Nanobody mutations at a helical site on a DUF86 domain-containing protein

The target is a DUF86 domain-containing protein from Bacteroidales; the sequence shown may be one domain of it.

Target sequence: MRETAKDKGRLQHILSSIERVQEFTKGMSKEELVNDTLHLHATVYNVQIVGEAVYKLTKEFKESHTETPWRMIEKMRHILVHDYYQINLDILWIVINEDLPVLEEQIKKYISDFKE

The site is mostly helical. Greasy residues such as M72, I73, M76, I79, I91, I94, V95, V102 and L103 lie among charged ones: K75 is basic, while D83, D90, E98 and D99 are acidic. A binder here has to satisfy both kinds of neighbor.

The binder is a nanobody, a single antibody domain that usually grips its target through three loops, CDR1 to CDR3. Its residues are numbered straight along the chain, not by an antibody scheme.

Starting binder sequence: QVQLVETGGGLVQAGGSLRLSCAASGRGSSIYNMAWFRQAPGTEREFVALITFKGNTHYADSVKGRFVISRDNDKNMAYLQMNSLKSEDTAIYYCGAGVWVIGGVRVGAEDYAYWGQGTQVTVSS

Folding the sequences together gives this model.
């Protein structure tokens, strides 16, 4: 119970990190991002934060919100922490442009469901 | 409920080409990401290629440059064009479908909710 009360803050951290990724990549093509080391590394860092914050969500919270593929997102954190200088840019681009927007909408809904 | 049906397998000589097709049907099938996996006797199921609903692709290193995945969202089809086939490409090829592609290099079979029955590809020397 005490740990589940911290899940709202973890969700807010996830949302902030998604928003930073969107800001850092706004108006960029895949080629532009690949060739801009500063934006690339900042983006990768925030994608890693998303995975880490998802890992820290309680099991109870994740089991009650099964529409989100928590295990797949957690794998992202694990892979990126271990192999981040070998990041596959095709997968990173898919995560940024396809997966994160869907996750963002889900996280916003989950945050709004918490009582203040 | 999504149903997947693979076609286009067969026998081909090394260096030859085949094109596999995966027809998706059922509720919500038009929005799924699609992937090809393969399994040779005595081995684990191996990722081959994926294509997202929006058309972004990723390939296993073993097939990169030889295989091309594509899709036709109007027909709810995914295709795998296999060129320069080698004997080690011999396997049953399975089409999988799912909503998410997350996790960097990890493209495990557990990330896909729906599967076809498979189609045999045999490459002879």
């Amino acid at each position: 119970m005490r740990e589940t009360a911290k899940d709202k803050g973890r969700l807010q951290h996830i949302l902030s990190s998604i928003e930073r990724v969107q800001e850092f990549t706004k108006g960029m093509s895949k080629e532009e991002l690949v060739n801009d080391t500063l934006h690339l590394h900042a983006t990768v860092y925030n994608v890693q934060i998303v995975g880490e914050a998802v890992y820290k969500l309680t099991k109870e919270f994740k089991e009650s919100h099964t529409e989100t593929p928590w295990r797949m997102i957690e794998k992202m954190r694990h892979i990126l922490v271990h192999d981040y200088y070998q990041i596959n840019l095709d997968i990173l681009w898919i995560v940024i442009n396809e997966d994160l927007p869907v996750l963002e909408e889900q996280i916003k809904k989950y945050i709004s469901d918490f009582k203040e | 409920q999504v149903q997947l049906v693979e076609t286009g397998g067969g026998l081909v000589q090394a260096g030859g080409s085949l094109r596999l097709s995966c027809a998706a049907s059922g509720r919500g099938s038009s929005i799924y990401n699609m992937a090809w996996f393969r399994q040779a006797p005595g081995t684990e199921r191996e990722f081959v290629a994926l294509i997202t609903f929006k058309g972004n692709t990723h390939y296993a290193d073993s097939v990169k440059g030889r295989f091309v995945i594509s899709r036709d969202n109007d027909k709810n089809m995914a295709y795998l064009q296999m060129n320069s086939l080698k004997s080690e490409d011999t396997a049953i090829y399975y089409c999988g479908a799912g909503v998410w592609v997350i996790g960097g290099v990890r493209v495990g079979a557990e990330d896909y909710a729906y599967w076809g029955q498979g189609t045999q590809v045999t490459v002879s020397s």

In the starting model, CDR2 residues T52, K54, N56 and H58 lie along target residues N88, I91, I94 and E98. CDR3 supplies W100, V101, I102, V105 and R106, plus E110 and D111, which both form salt bridges with target K75.

Structures and changes in binding alike are computed by a model that judges predicted complexes; nothing here is measured. Each variant is compared with the incumbent, the best design so far, and replaces it only if predicted to bind better.

1. K54 in CDR2 packs against target E98. What happens with K54R, which keeps the positive charge on a larger side chain? Prediction: the variant is expected to be a weaker binder, and the incumbent stays. The model gives no reliable placement for R54. Since both residues can pair with an acid, charge alone does not explain the loss, and the contacts offer no clear reason.

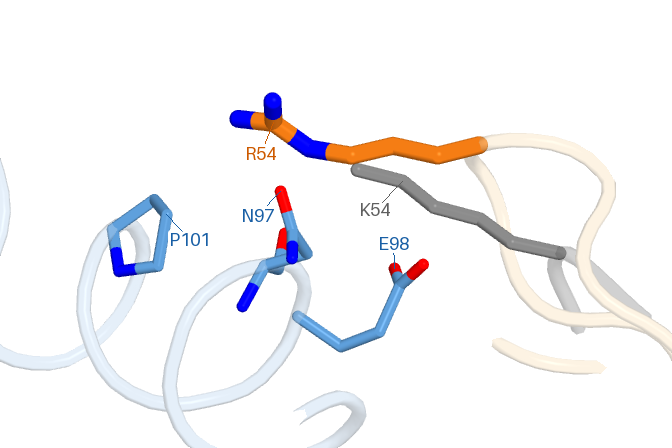
Close-up of K54R, with the old side chain gray, the new one orange and target residues N97, E98 and P101 blue. Dashes in these pictures mark polar contacts in a single prediction; the text counts only contacts that most of the models share.

2. In CDR3, I102 packs on target M72, I73, M76 and D99, while V105 touches only I79. Does I102F/V105F, which puts an aromatic ring at each position, help or hurt? Prediction: this variant is expected to be a stronger binder and becomes the incumbent. F102 now also reaches P69, V95, L100 and L103, and its backbone hydrogen-bonds to D99. F105 lies against Q86, I87 and N88. Larger greasy surfaces probably suit this site, though the pair does not show which mutation matters more.

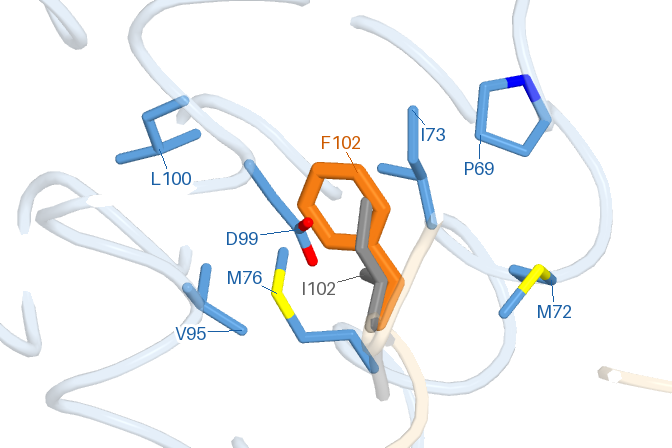
Close-up of I102F with target residues P69, M72, I73, M76, V95, D99 and L100.

3. T52 in CDR2 packs on target I94 and E98 and hydrogen-bonds to E98; G104 in CDR3 makes only marginal contact with I79 and I91. What does T52S/G104A do, trimming one side chain and adding a methyl group at the other? Prediction: the variant is expected to be a much stronger binder, so it takes over as the incumbent. S52 keeps its packing on I94 and its hydrogen bond to E98, A104 grazes I91, and the backbone of K54 gains a hydrogen bond to E98. These changes look small beside the size of the predicted gain, which they do not fully explain, and the two mutations are not separated.

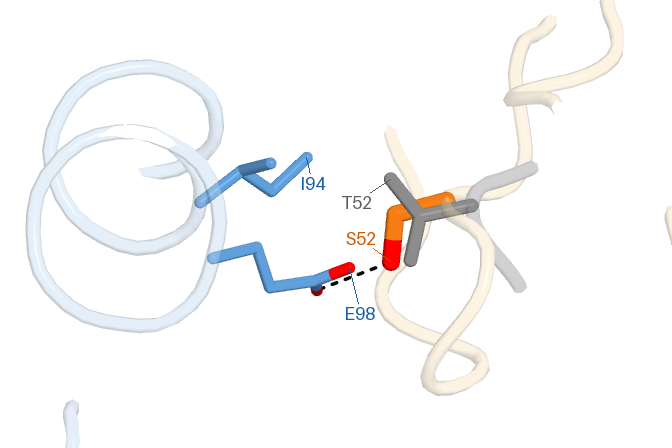
Close-up of T52S with target residues I94 and E98.

4. Two charged CDR3 residues now pair with the target: R106 with D83, and D111 with K75, where D111 also packs on M72. Can the interface do without those charges, as in R106F/D111Q? Prediction: the double variant is expected to be a weaker binder; the incumbent holds its place. F106 only grazes I79, and Q111 keeps M72 but not the salt bridge. W100 also loses M72. Losing two charge pairs is a plausible cause, with the share of each unknown.

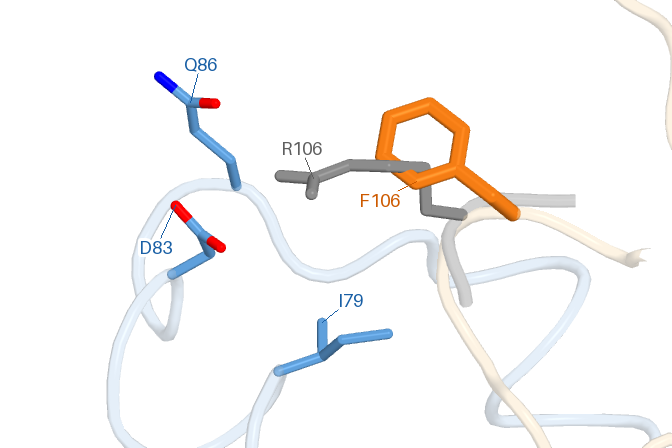
Close-up of R106F with target residues I79, D83 and Q86.

5. S52 packs on target I94 and hydrogen-bonds to E98, and V107 in CDR3 packs on I91. How does S52L/V107Q fare, making one position greasy and the other polar? Prediction: it is expected to be a much weaker binder, and the incumbent is unchanged. Neither new residue can be placed with confidence, so there are no contacts to compare. Leucine cannot replace serine's hydrogen bond to E98, which may contribute, but V107Q may matter as well.

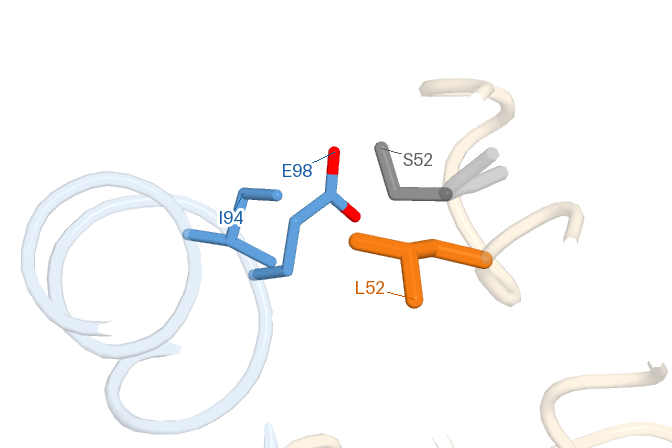
Close-up of S52L with target residues I94 and E98.

6. F102 is surrounded by target P69, M72, I73, M76, V95, D99, L100 and L103, and its backbone hydrogen-bonds to D99. V107 packs on I91. What if F102N/V107W makes the first position polar and the second aromatic? Prediction: this variant is expected to be a much weaker binder, leaving the incumbent in place. N102 has only slight contact with K75 and I91, while W107 still packs on I91. W100 picks up I73 and L103 but loses Q106; H58 loses N88, and R106 loses its salt bridge with D83. A small polar side chain is probably a poor substitute for the ring at 102, though the mutations came together.

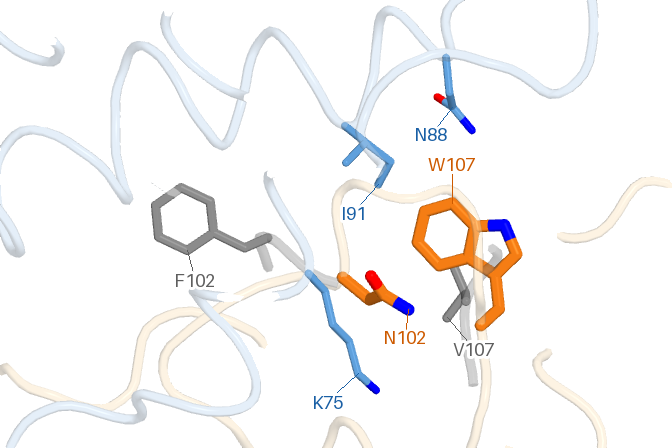
Close-up of F102N/V107W, the old binder laid onto the new pose, with target residues K75, N88 and I91.

7. W100 packs on target P69, M72, D99, V102 and Q106. Its neighbor V101 packs on I91 and I94, with a backbone hydrogen bond to D99. Would W100P/V101I preserve this stretch of CDR3? Prediction: the variant is expected to be a weaker binder, and the incumbent remains. P100 keeps only M72. I101 shifts to P69, D99 and V102 without the backbone hydrogen bond, and F105 loses L92. Proline offers far less surface than tryptophan, a likely part of the loss.

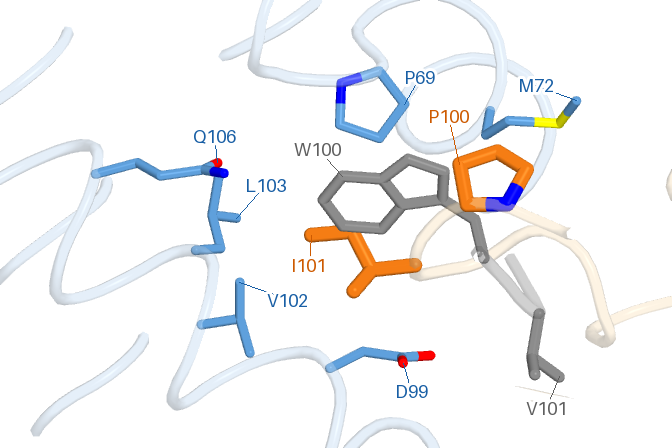
Close-up of W100P/V101I, the old binder laid onto the new pose, with target residues P69, M72, D99, V102, L103 and Q106.

8. V101 lies near the acidic target residue D99. Does V101K, bringing a positive charge, exploit that? Prediction: no; the variant is expected to be a weaker binder, and the incumbent stands. The whole pose shifts, K101 has only a faint contact with D99, and the backbone hydrogen bond disappears. H58 loses N88, and W100 loses D99 and V102. Opposite charge alone seems not to be enough here.

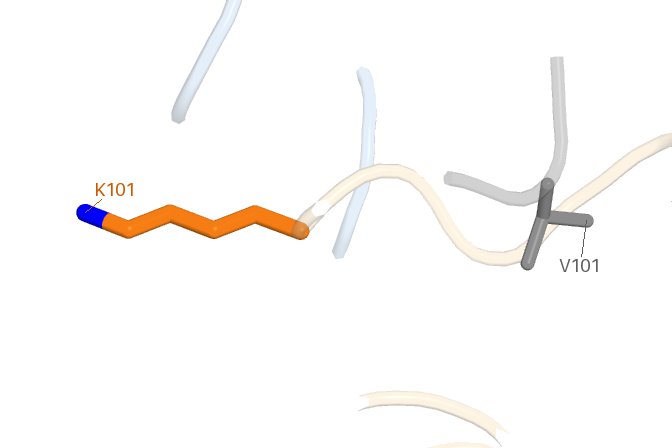
Close-up of V101K, the old binder laid onto the new pose, with no target residue close enough to be drawn.

9. In the incumbent, F105 packs on a greasy group of target residues: M76, I79, L80, I87, I91, L92 and V95. Can F105I, still greasy but smaller and without a ring, do the same job? Prediction: it is expected to be a much weaker binder, so the incumbent is kept. No dependable position emerges for I105. With only this mutation made, the result suggests that hydrophobicity is not sufficient and that the ring's size or shape matters.

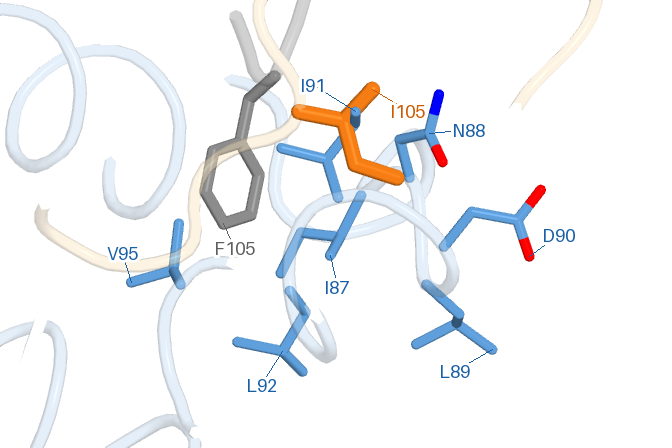
Close-up of F105I, the variant laid onto the earlier design's pose, with target residues I87, N88, L89, D90, I91, L92 and V95.

10. F102 has the broad greasy contacts described in trial 6. What does F102S do on its own? Prediction: the variant is expected to be a weaker binder, and the incumbent is retained. S102 makes only light contact with M72, I91 and V95. W100 gains I73, M76 and L103 but gives up V102 and Q106, and D111 loses its salt bridge with K75. Serine's small polar side chain probably cannot fill the space left by phenylalanine.

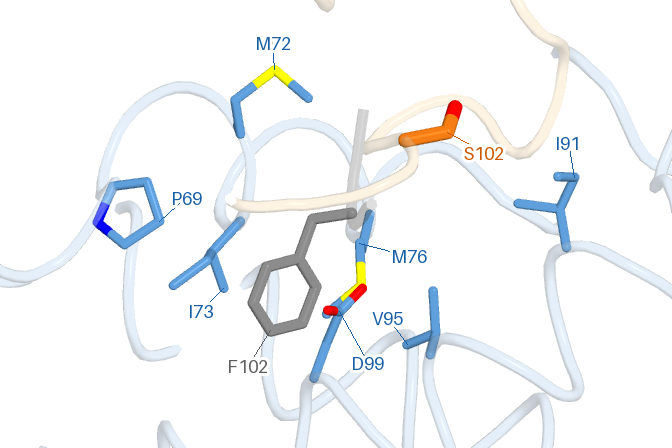
Close-up of F102S with target residues P69, M72, I73, M76, I91, V95 and D99.

11. V99, early in CDR3, has slight contact with target D99, and the backbone of G103 hydrogen-bonds to K75. Does V99W/G103E, adding a large ring and a negative charge, improve on them? Prediction: it is expected to be a much weaker binder; the incumbent does not change. W99 still only skims D99. E103 packs on M72 but loses the backbone hydrogen bond, and E110 loses its salt bridge with K75. W100 gains L103 and V101 gains packing on D99. The lost links to K75 may contribute, but neither mutation can be singled out.

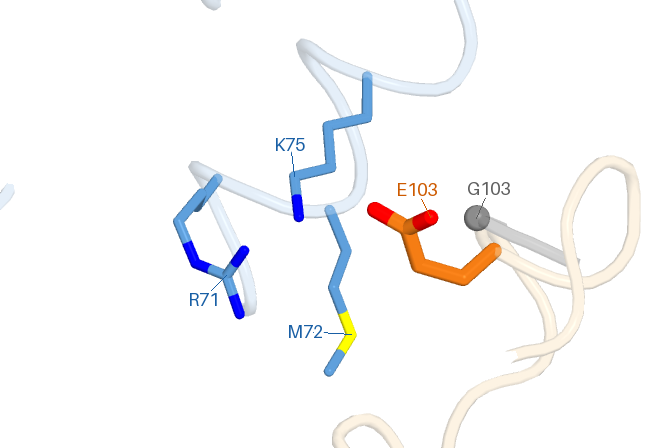
Close-up of G103E with target residues R71, M72 and K75.

12. S29 in CDR1 has no steady contact with the target, while N56 in CDR2 packs on I94 and hydrogen-bonds to E98. What follows from S29F/N56Y, which adds two aromatic rings? Prediction: the variant is expected to be a much weaker binder, and the incumbent carries on. Neither ring has a trustworthy placement. Tyrosine is much bulkier than asparagine and may not fit at 56, but S29F could also be responsible.

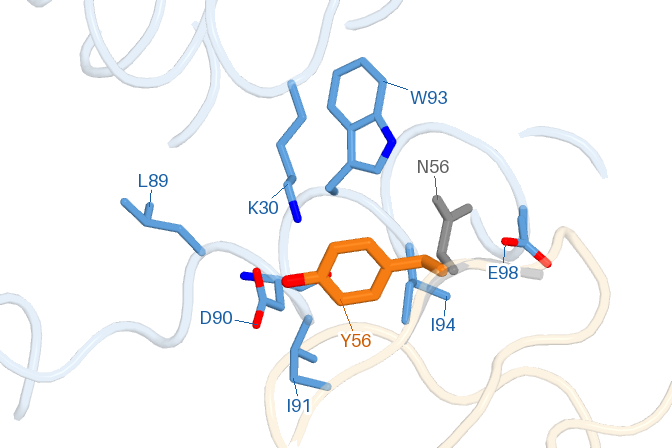
Close-up of N56Y, the variant laid onto the earlier design's pose, with target residues K30, L89, D90, I91, W93, I94 and E98.

13. S52 joins target I94 and E98, and W100 covers P69, M72, D99, V102 and Q106. How much do a hydroxyl and an aromatic ring matter, judged by S52A/W100L? Prediction: without them, the binder is expected to be much weaker, and the incumbent stays put. A52 packs on I94 and E98 but cannot make the side-chain hydrogen bond. L100 keeps P69, D99 and V102 only. N56 gains a hydrogen bond to W93, while H58 loses N88 and R106 loses its salt bridge with D83. Both substitutions remove something useful, so the blame stays shared.

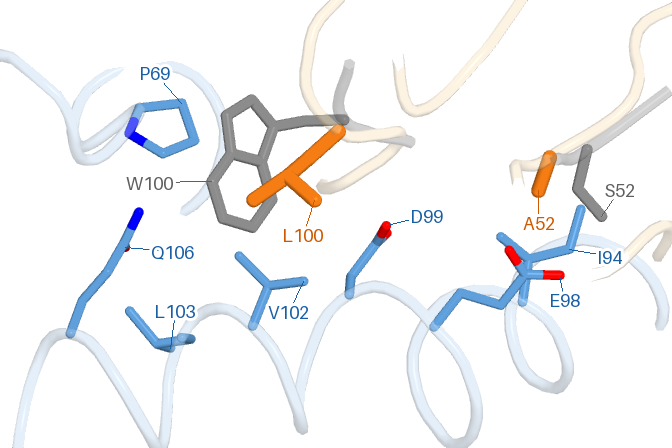
Close-up of S52A/W100L with target residues P69, I94, E98, D99, V102, L103 and Q106.

14. S52 hydrogen-bonds to target E98, and R106 forms a salt bridge with D83. Does S52I/R106K, with a greasy residue at 52 and the charge kept at 106, hold on? Prediction: the variant is expected to be a much weaker binder, and the incumbent is not replaced. Neither new side chain has a dependable position. Isoleucine cannot make serine's hydrogen bond, a possible reason, but the effect of R106K is not isolated.

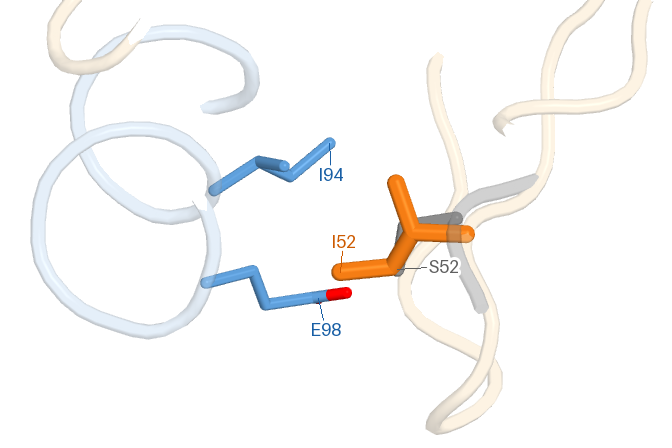
Close-up of S52I, the variant laid onto the earlier design's pose, with target residues I94 and E98.

15. H58 in CDR2 hydrogen-bonds to target N88 and D90 and also packs on I91; F102 keeps its wide greasy contacts. Are the milder swaps in H58N/F102L tolerated? Prediction: the variant is expected to be a weaker binder, so the incumbent remains. N58 keeps both hydrogen bonds but loses packing on N88. L102 keeps its backbone hydrogen bond to D99, yet packs only on P69, I73 and D99, and W100 gains L103. The smaller contact area at 102 is a likely contributor.

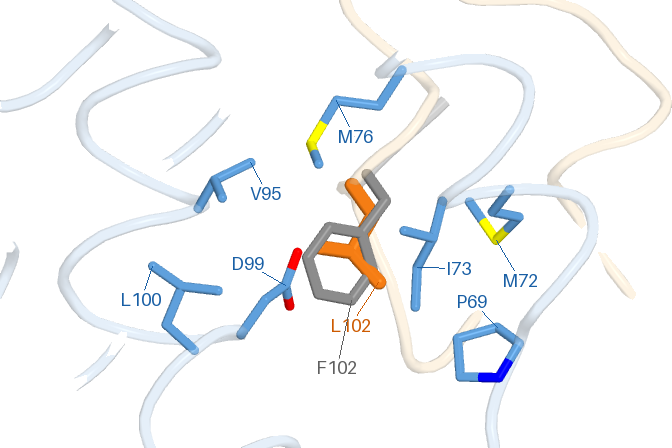
Close-up of F102L with target residues P69, M72, I73, M76, V95, D99 and L100.

16. K54 packs on target E98; its side chain hydrogen-bonds to the backbone of N97, and its own backbone to E98. E110 forms a salt bridge with K75. What does K54F/E110D change? Prediction: it is expected to be a much weaker binder, and the incumbent is kept. Neither replacement is placed reliably. Phenylalanine lacks lysine's charge beside acidic E98, which may hurt, while aspartate keeps its charge on a shorter side chain. The pair leaves their shares open.

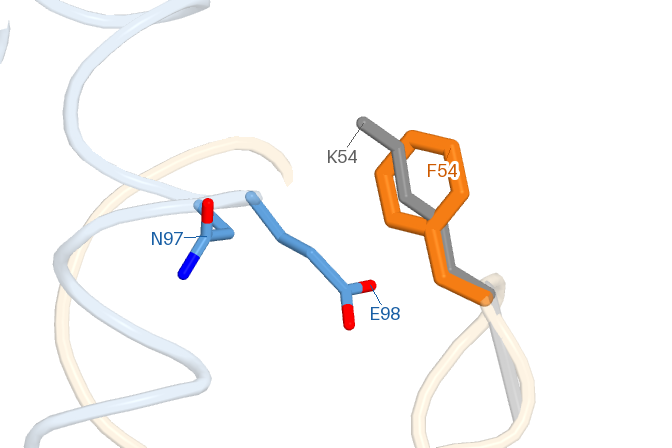
Close-up of K54F, the variant laid onto the earlier design's pose, with target residues N97 and E98.

17. V101 packs on target I91 and I94, and its backbone hydrogen-bonds to D99. What does V101N do, replacing a greasy side chain with a neutral polar one? Prediction: the variant is expected to be a stronger binder and becomes the incumbent. N101 keeps I94 and the backbone hydrogen bond, loses I91, and adds packing and a side-chain hydrogen bond to D99. A104 now packs on I91, and R106 packs on I79 and gains a backbone hydrogen bond to K75. A polar group that can bond with D99 is the likely advantage over valine.

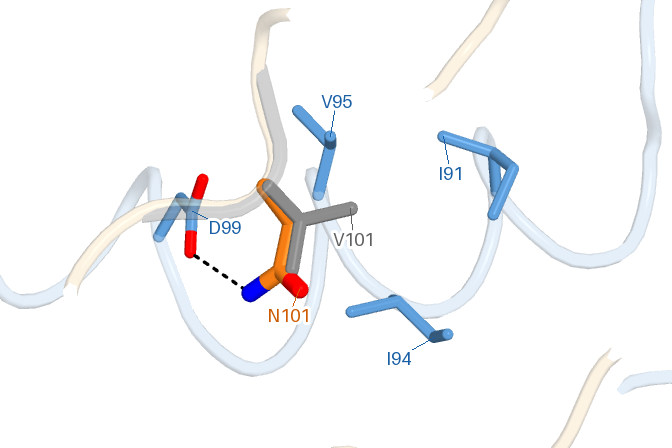
Close-up of V101N with target residues I91, I94, V95 and D99.

The overall best is therefore the variant from trial 17, which carries T52S, V101N, I102F, G104A and V105F and is expected to be a much stronger binder than the start.

Final binder sequence: QVQLVETGGGLVQAGGSLRLSCAASGRGSSIYNMAWFRQAPGTEREFVALISFKGNTHYADSVKGRFVISRDNDKNMAYLQMNSLKSEDTAIYYCGAGVWNFGAFRVGAEDYAYWGQGTQVTVSS

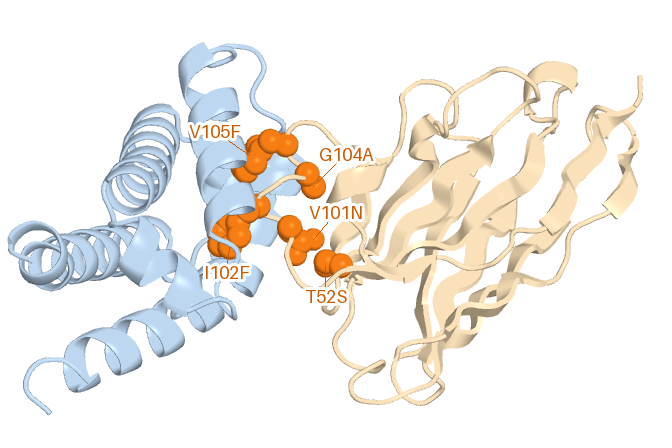
The whole final complex, with the target pale blue, the binder pale orange and the side chains that differ from the start shown as orange spheres.

What this target wants from a binder

The predictions favor aromatic side chains in CDR3 for the target's greasy surface. The clearest cases are F102 and F105, where serine and isoleucine, each tested alone, are predicted to weaken binding. W100 appears to belong with them, although proline and leucine were tried there only alongside other mutations.

Beside D99, position 101 favors asparagine over valine, while lysine is predicted to do worse than valine. In CDR2, position 52 favors a small side chain with a hydroxyl to meet E98; leucine, isoleucine and alanine all accompany losses, but always with a second mutation. K54 is best left alone, since even arginine is predicted to weaken binding. N56 and H58 also make polar contacts worth keeping, though their replacements were never tested singly.

Charges should match their partners: R106 faces D83, while E110 and D111 face K75. The evidence for each is indirect, because every change there came in a pair. The predictions advise against small or polar residues at 102, against a smaller greasy residue at 105, and against assuming that opposite charge alone will secure a contact.